Q: The target is a peptidase M48 domain-containing protein from Fulvivirga.

Target sequence: MSTARKISQAKYIEQEDLEQFANKKVIPEILRKEILTALSYYPMLKDTTITFAFKESFRKHFMQAQPVISTMFRRREEREYIILMNKYFEIEDERIFIDSMPVDVLVGWIGHELGHIVDYTHRGFFSLIKFGIGYLISKSFIIGAERVADTYAIHQGLAGHLIQTKNYILNHTHLPDRFKSKIRRLYMPPEEVMMLVEKAHK

Starting nanobody: EVQLVESGGGLVQPGGSLTLSCAASGFSISTAILAWYRQAPGKKRELVAGVGLRGRTGYMDSVKGRFTISRDNAKNSVYLQMNSLRAEDTAVYYCAALVATDDWEAYWGQGTLVTVSS

Predicted starting complex, target first:
């Protein structure tokens, strides 16, 4: 069976059935379907408290998963997480509003961030400090952390969505080539996603 | 203006002790995770010790049992007690504060040199 054929199939779930994935989640009405769809791929996060929040101020990262700092010292199962989202993606003179993006692109982006949360749930307190500061100051650490998040998302079945997200960003007509090269360097390229899907099916 | 100012570094013999201090200004440390990093010549900066908002601590393996991090929110300060010092502990030590409201931000001091030498 071709790996490419499996990657192209997105999971479809009726809206009423999607609400089963809302346990311990704070989800805005905007993007609720996309968020619940992404959550449906992560059964290990069923009992994890996650808040999805839009911010009005400009943020460097379009979406960013992080531990809620006041809960980091708790037992791993009791920690809380937040995914911070911008209402728009902006590069130089172009602005793309989040609610205008294709569903599969948003599911891929959210799924990537949930991959970070899975990673955080495996880390002790010292390792979370190391992650938080390392992520802010080290390009090689950022590349590694982003690849771990993609790997979790691929293993949970989101490879097709990730490829659509990556291609959406890289193929957007108004983004500078310099920015596209930065994205390719920091994030797993689509070709590598395909390789990991093949590896996961053996 | 947010500032972290380290003090207490110096030259010490193997087996000796030093206490590093870090005074914060421009923000309250009560909302921050506090950490000490170190950087030896030619090496990457590495996390030595951290302390959470409610006092939970963590240490790198090579310093466990020898180093103690503590925070004093009333003095807006963080400390690193270093005992049984070894030559491999020679480094510039940096105080760091990790603050999260909407985004995580890290603030750094300028560093204080610790030299462990016979």
């Amino acid at each position: 069976m071709s790996t490419a054929r499996k990657i192209s199939q997105a999971k479809y779930i009726e809206q009423e059935d999607l609400e089963q994935f809302a346990n311990k989640k704070v989800i805005p009405e905007i993007l609720r379907k996309e968020i619940l769809t992404a959550l449906s791929y992560y059964p290990m996060l069923k009992d994890t408290t996650i808040t999805f929040a839009f911010k009005e101020s400009f943020r460097k990262h379009f979406m960013q998963a992080q531990p809620v700092i006041s809960t980091m010292f708790r037992r791993r199962e009791e920690r809380e997480y937040i995914i911070l989202m911008n209402k728009y993606f902006e590069i130089e003179d172009e602005r793309i509003f989040i609610d205008s993006m294709p569903v599969d692109v948003l599911v891929g982006w959210i799924g990537h961030e949930l991959g970070h949360i899975v990673d955080y749930t495996h880390r002790g307190f010292f390792s979370l400090i190391k992650f938080g500061i390392g992520y802010l100051i080290s390009k090689s650490f950022i590349i590694g952390a982003e690849r771990v998040a993609d790997t979790y998302a691929i293993h949970q079945g989101l490879a097709g969505h990730l490829i659509q997200t990556k291609n959406y960003i890289l193929n957007h007509t108004h983004l500078p080539d310099r920015f596209k090269s930065k994205i390719r360097r920091l994030y797993m390229p689509p070709e590598e996603v395909m390789m990991l899907v093949e590896k996961a099916h053996k | 203006e947010v500032q972290l100012v380290e003090s207490g570094g110096g030259l010490v013999q193997p087996g000796g002790s030093l206490t590093l201090s870090c005074a914060a200004s421009g923000f309250s440390i009560s909302t921050a995770i506090l950490a000490w990093y170190r950087q030896a010549p030619g090496k990457k900066r590495e996390l030595v010790a951290g302390v959470g908002l409610r006092g939970r601590t963590g240490y790198m393996d090579s310093v466990k049992g020898r180093f103690t991090i503590s925070r004093d929110n009333a003095k807006n300060s963080v400390y690193l007690q270093m005992n049984s010092l070894r030559a491999e502990d020679t480094a510039v030590y940096y105080c760091a504060a990790l603050v999260a409201t909407d985004d995580w931000e890290a603030y750094w001091g300028q560093g204080t040199l610790v030299t462990v030498s016979s």

A: All structures and binding effects discussed here are computed predictions, not measurements.

Q: Numbering each chain sequentially, what does the nanobody variant G58N+L98V do?

A: G58 in CDR2 grazes target F126, and L98 in CDR3 rests against target I133. The variant underperforms in silico, so the starting sequence remains the working design. No reliable pose emerges, leaving any explanation tentative, but the shorter valine may reach I133 less well.

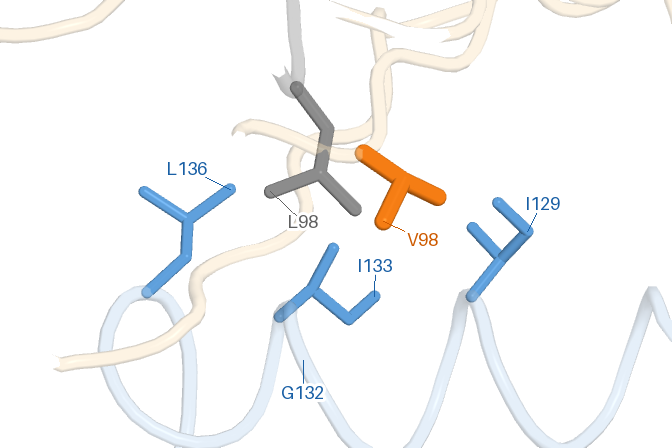
L98V near target I129, I133 and L136, with the old side chain gray, the new one orange and target residues blue. Each close-up shows one of several predicted models, with close polar atoms joined by dashes; the text counts only contacts that most of the models share.

Q: What about A35W in CDR1?

A: A35 lightly touches target I129 and I133. The mutation is expected to reduce affinity. Its contacts are uncertain, though tryptophan may be too large for this space.

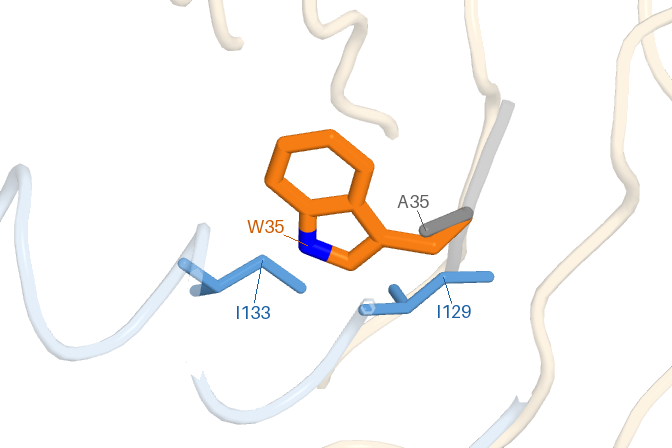
A35W beside target I129 and I133.

Q: And G52M+L98M?

A: G52 in CDR2 brushes target F125, while L98 meets target I133. This variant is expected to be a weaker binder. Methionine suits nonpolar surfaces in principle, and without a dependable pose the loss remains unexplained.

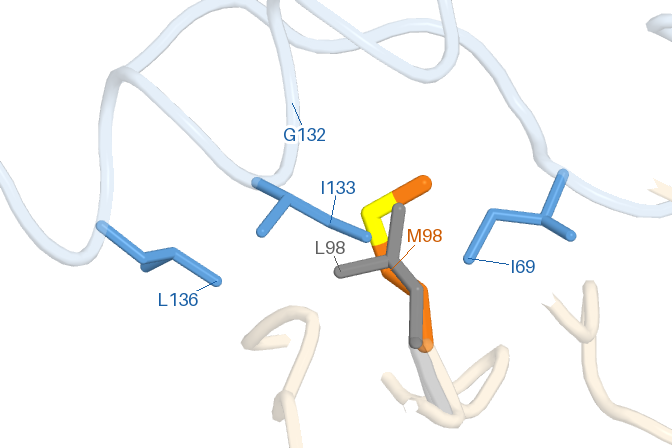
L98M near target I69, I133 and L136.

Q: How does L53P+W104P fare?

A: L53 in CDR2 contacts target I69, and W104 in CDR3 lies across target Q66, P67, M72 and G132. Predicted affinity is about unchanged, and the working design stays. P53 only skims target F73, as P104 does target R59, Q64, Q66 and L136. Binder D102 gains a salt bridge to target R59 and binder A106 settles against target L136, which may offset losing the tryptophan.

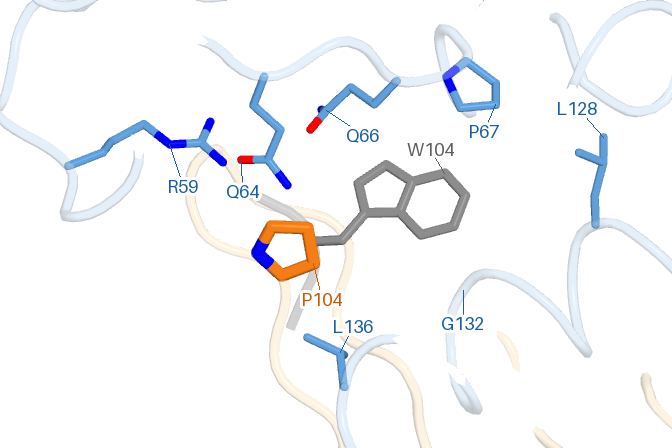
W104P among target R59, Q64, Q66, P67 and L136.

Q: What happens with L98Y+W104T?

A: L98 sits on target I133, and W104 covers the patch around target P67. The pair is expected to reduce affinity. No trustworthy pose results; tyrosine might crowd its site, or threonine might leave the patch uncovered.

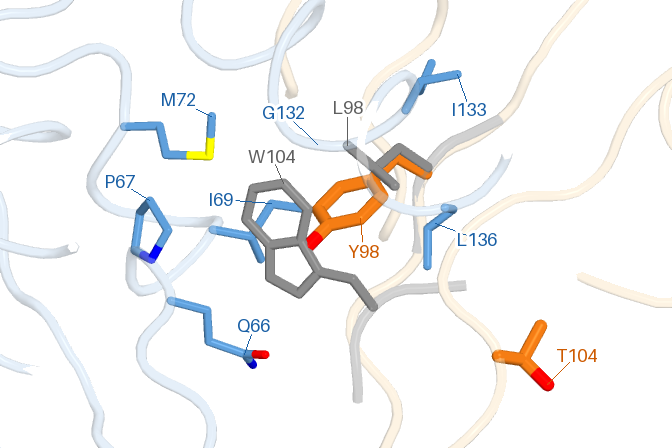
L98Y+W104T overlaid on the earlier pose, near target Q66, P67 and I133.

Q: And G50L+R56V+D103I?

A: In CDR2, G50 grazes target F125, F126 and I129, while R56 contacts target F73 and F125 and hydrogen-bonds to the F73 backbone. D103 in CDR3 forms a salt bridge with target R59. The variant underperforms in silico. Its placement is unclear, but lost polar contacts or crowding at position 50 could contribute.

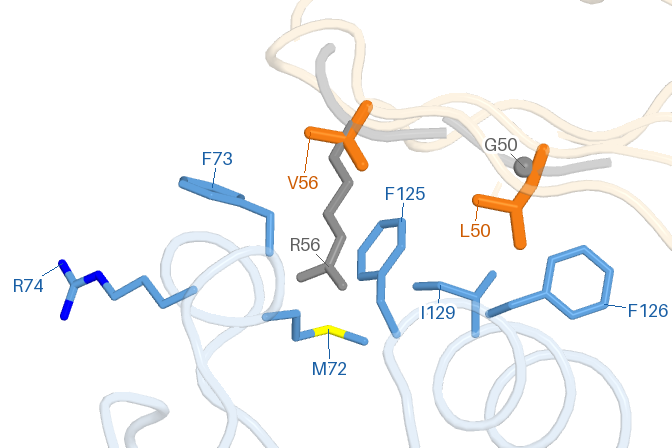
G50L+R56V near target F73, F125, F126 and I129.

Q: What does T31I+T57D+L98D do?

A: T31 in CDR1 brushes target I69, T57 in CDR2 brushes target F125, and L98 contacts target I133. The result is expected to be a weaker binder. It has no convincing pose, possibly because burying aspartates against nonpolar residues is costly.

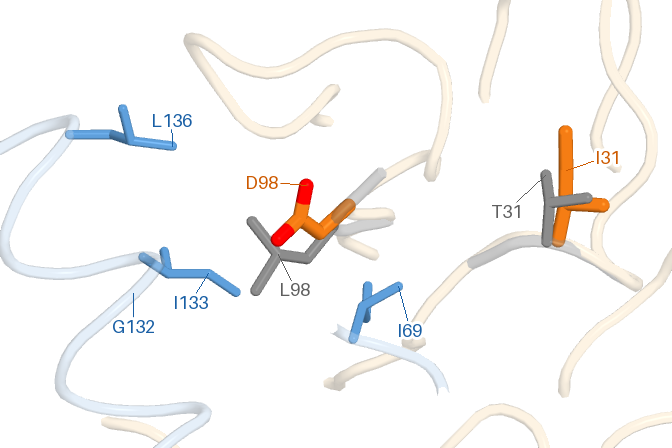
T31I+L98D overlaid on the earlier pose, near target I69 and I133.

Q: How about L53F+D103N+W104F?

A: L53 touches target I69, D103 pairs with target R59, and W104 lies over target P67 and its neighbors. These mutations are expected to reduce affinity. The new contacts are unresolved; the lost charge or either change in size might matter.

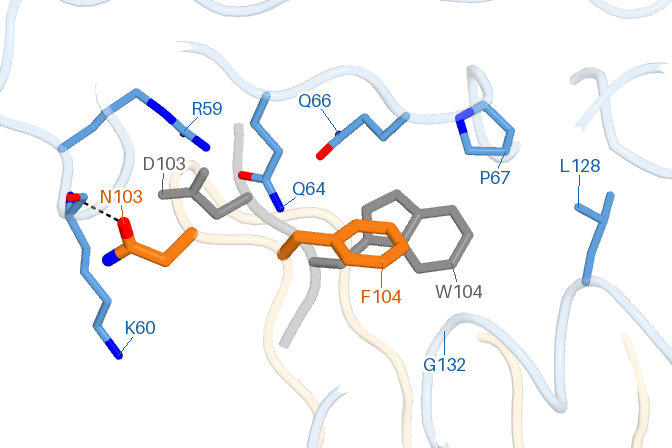
D103N+W104F near target R59, Q66 and P67.

Q: And V51F+D102L+A106W?

A: V51 in CDR2 skims target F125 and I129. In CDR3, D102 forms a salt bridge with target K55 and backbone hydrogen bonds with target R59 and Q66, while A106 grazes target L136. The variant underperforms in silico and cannot be placed reliably. Leucine cannot pair with lysine's charge, and the added rings may not fit.

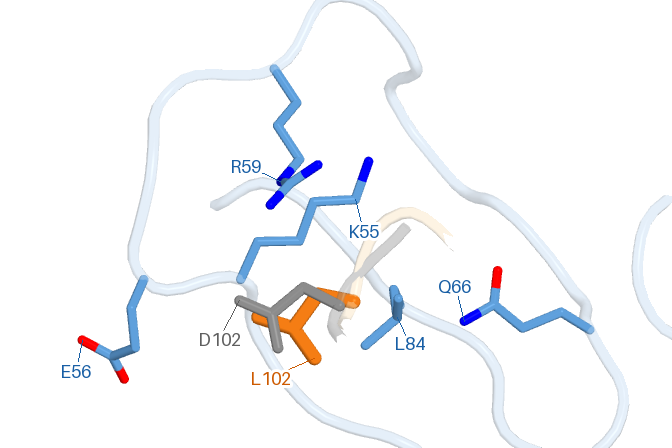
D102L near target K55, R59 and Q66.

Q: What comes of R54K+R56N?

A: Both CDR2 arginines lean on target F73; R56 also bonds to its backbone and touches target F125. The variant is expected to be a stronger binder and becomes the working design. K54 and N56 still contact F73, but the hydrogen bond and F125 contact disappear, so the contacts do not explain the gain.

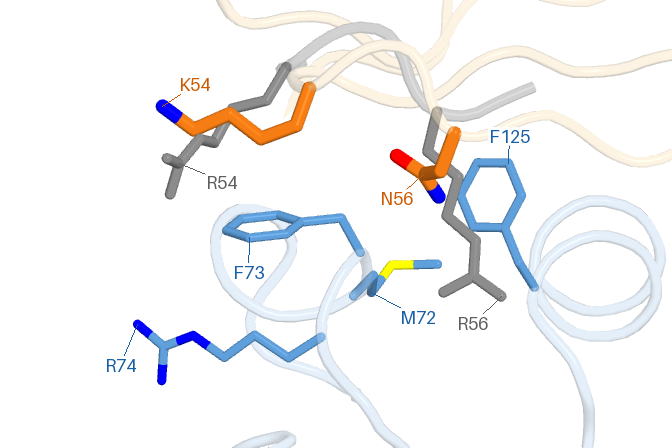
R54K+R56N beside target F73 and F125.

Q: What does L53Y+K54M+Y59W do from there?

A: Within CDR2, L53 now meets target S70, K54 contacts target F73, and Y59 brushes target F126. The combination is expected to reduce affinity sharply. No reliable pose is found; the larger rings may be hard to accommodate.

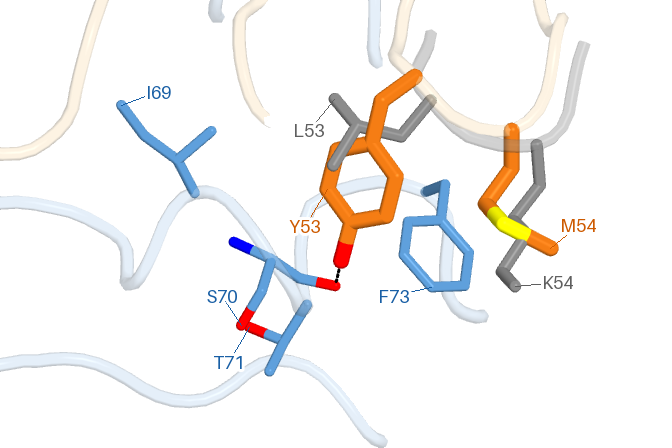
L53Y+K54M near target I69, S70 and F73.

Q: And L53D+D103S?

A: L53 rests on target S70, and D103 now forms salt bridges with target K55 and R59. This variant underperforms in silico. Its geometry is uncertain, but serine gives up those charge pairs, and aspartate may suit the nonpolar surroundings poorly.

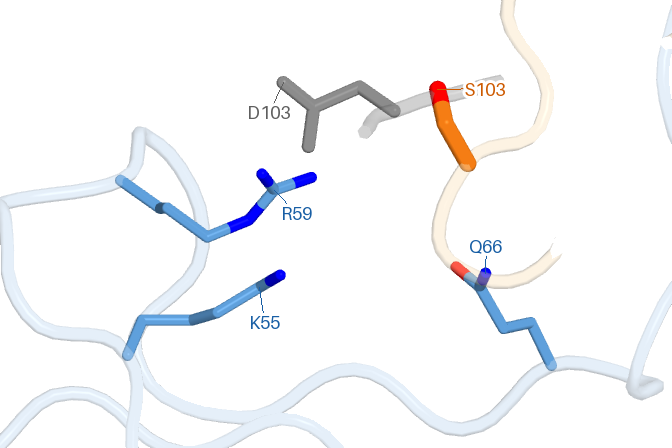
D103S near target K55, R59 and Q66.

Q: How does L53V+L98F compare?

A: L53 contacts target S70, while L98 now only grazes target I69, I133 and L136. The variant is expected to be a much weaker binder, with no dependable pose. Both replacements are hydrophobic, which suggests that shape matters too.

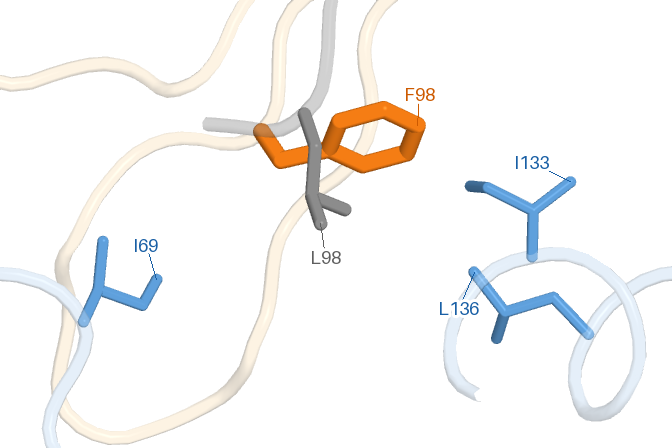
L98F among target I69, I133 and L136.

Q: What about Y59F?

A: Y59 makes only light contact with target F126. The mutation is expected to enhance affinity and joins the working design. F59 touches F126 just as lightly. Removing a hydroxyl may suit this nonpolar neighbor, but the contacts show no clear cause.

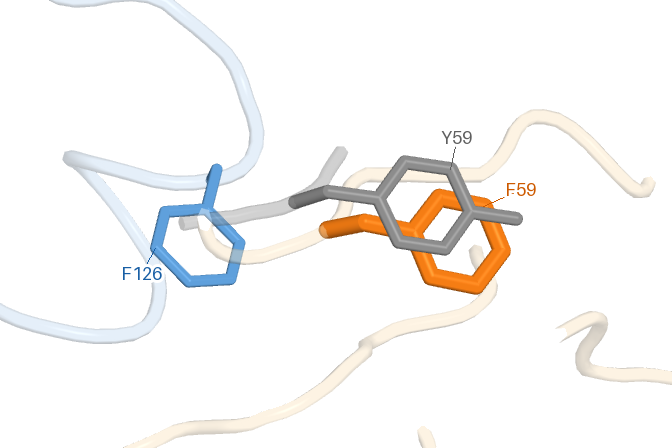
Y59F beside target F126.

Q: And D102E+D103P+A106D in CDR3?

A: D102 pairs with target K55 and makes a backbone hydrogen bond to target Q66. D103 pairs with target R59, and A106 skims target I133 and L136. The variant outperforms the working design by a wide margin in silico and replaces it.

E102 keeps the salt bridge and lies against target K55 and L84. P103 trades its salt bridge for contact with L84, while D106 touches I133 and hydrogen-bonds to the backbone of target G134. Elsewhere, binder Y37 bonds to the I133 backbone, binder A96 reaches I133, and binder L98 meets target I69. Glutamate's reach, proline's rigidity and the new hydrogen bonds may seat the loop better, though no single mutation can be credited.

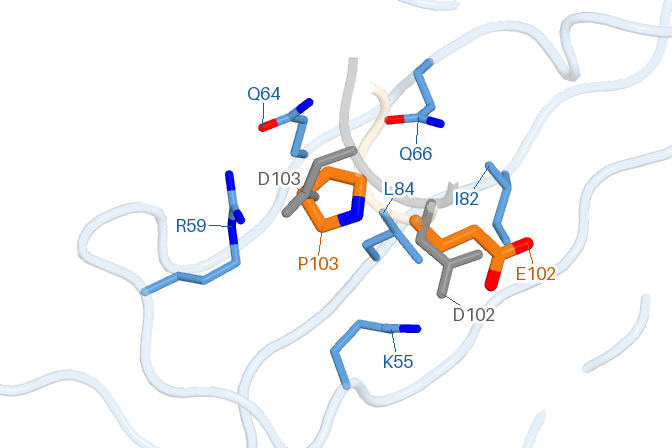
D102E+D103P near target K55, R59, Q66 and L84.

Q: What does W104Q do?

A: W104 spans target Q66, P67, I69, F131 and G132, with a backbone hydrogen bond to Q66. The mutation is expected to reduce affinity greatly. No credible pose emerges, and glutamine probably cannot replace the ring's broad nonpolar surface.

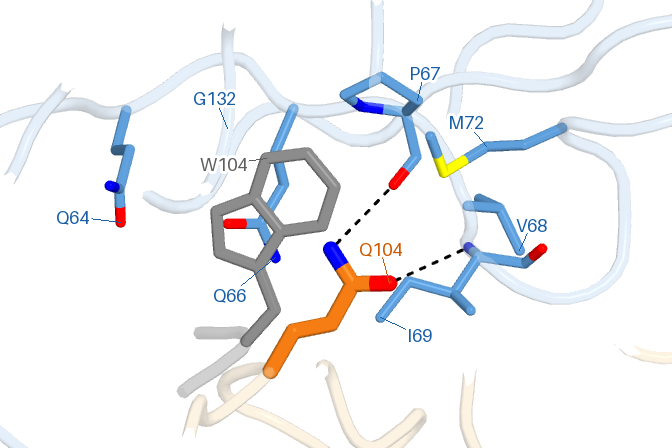
W104Q among target Q66, P67, I69 and G132.

Q: How about G52L+N56L+W104P?

A: G52 grazes target F125, N56 contacts target F73, and W104 covers the patch around target P67. The variant underperforms heavily in silico and adopts a different pose. L52 meets F73 and F125, L56 skims target I69 and F73, and P104 moves to target K130 and I133. Proline was tolerated at 104 earlier, so the remodelled CDR3 or the accompanying leucines may make the difference.

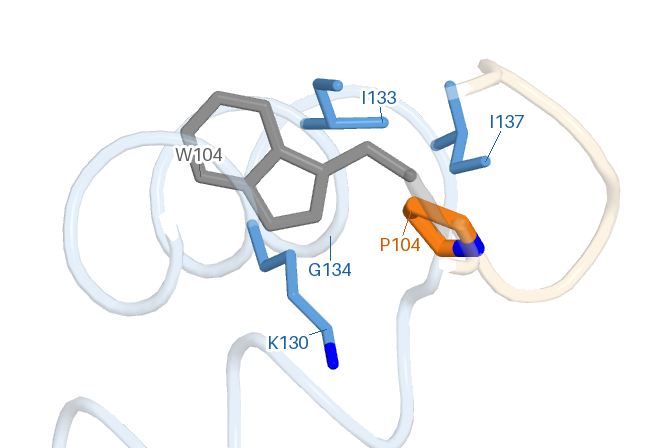
W104P near target K130 and I133, with the earlier binder overlaid on the variant's pose.

Q: And K54R+F59Y+E102D?

A: K54 contacts target F73, F59 brushes target F126, and E102 engages target K55 and L84. Restoring these starting residues is expected to give a much weaker binder. The pose is unresolved; aspartate may be too short to reach both K55 and L84, but the other reversions could also contribute.

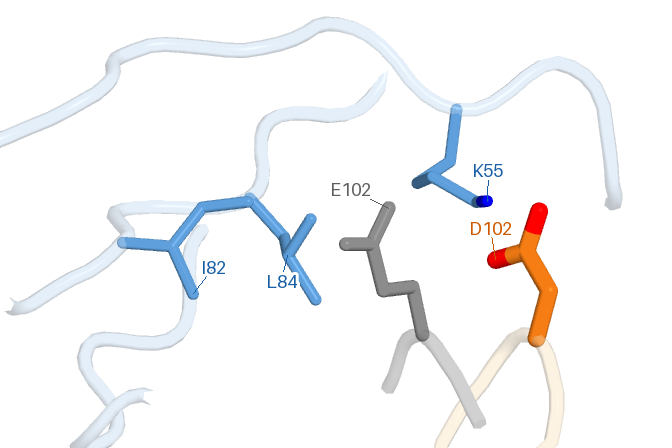
E102D overlaid on the earlier pose, near target K55, I82 and L84.

Q: Which design comes out best overall?

A: The working design carrying R54K+R56N+Y59F+D102E+D103P+A106D. It is expected to be a much stronger binder than the start, and its interface is modelled with confidence.

Final nanobody: EVQLVESGGGLVQPGGSLTLSCAASGFSISTAILAWYRQAPGKKRELVAGVGLKGNTGFMDSVKGRFTISRDNAKNSVYLQMNSLRAEDTAVYYCAALVATEPWEDYWGQGTLVTVSS

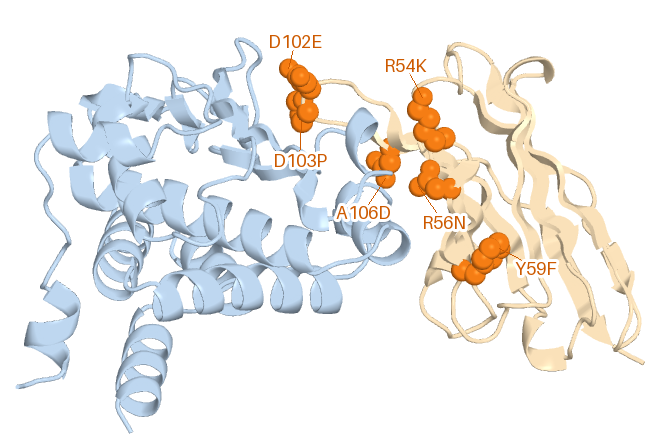
The final complex, with the target pale blue, the binder pale orange and side chains that differ from the start as orange spheres.

Q: What does this target want from a binder?

A: The predictions favor broad hydrophobic coverage with a few well-placed polar contacts. Binder I33, L53, L98 and A100 gather around target I69. The framework contributes too: binder L47 and M60 meet target F126, while Y37 and W108 meet target I133.

In CDR3, they favor leucine at 98, tryptophan at 104, and the combination of glutamate at 102 for target K55, proline at 103 for target L84 and aspartate at 106 for the target G134 backbone. In CDR2, they favor K54 with N56 against target F73, and phenylalanine over tyrosine at 59.

The clearest mutations to avoid are A35W and W104Q. Replacing L98 or enlarging the CDR2 glycines at 50, 52 and 58 also looks unfavorable, although that evidence comes only from combined mutations.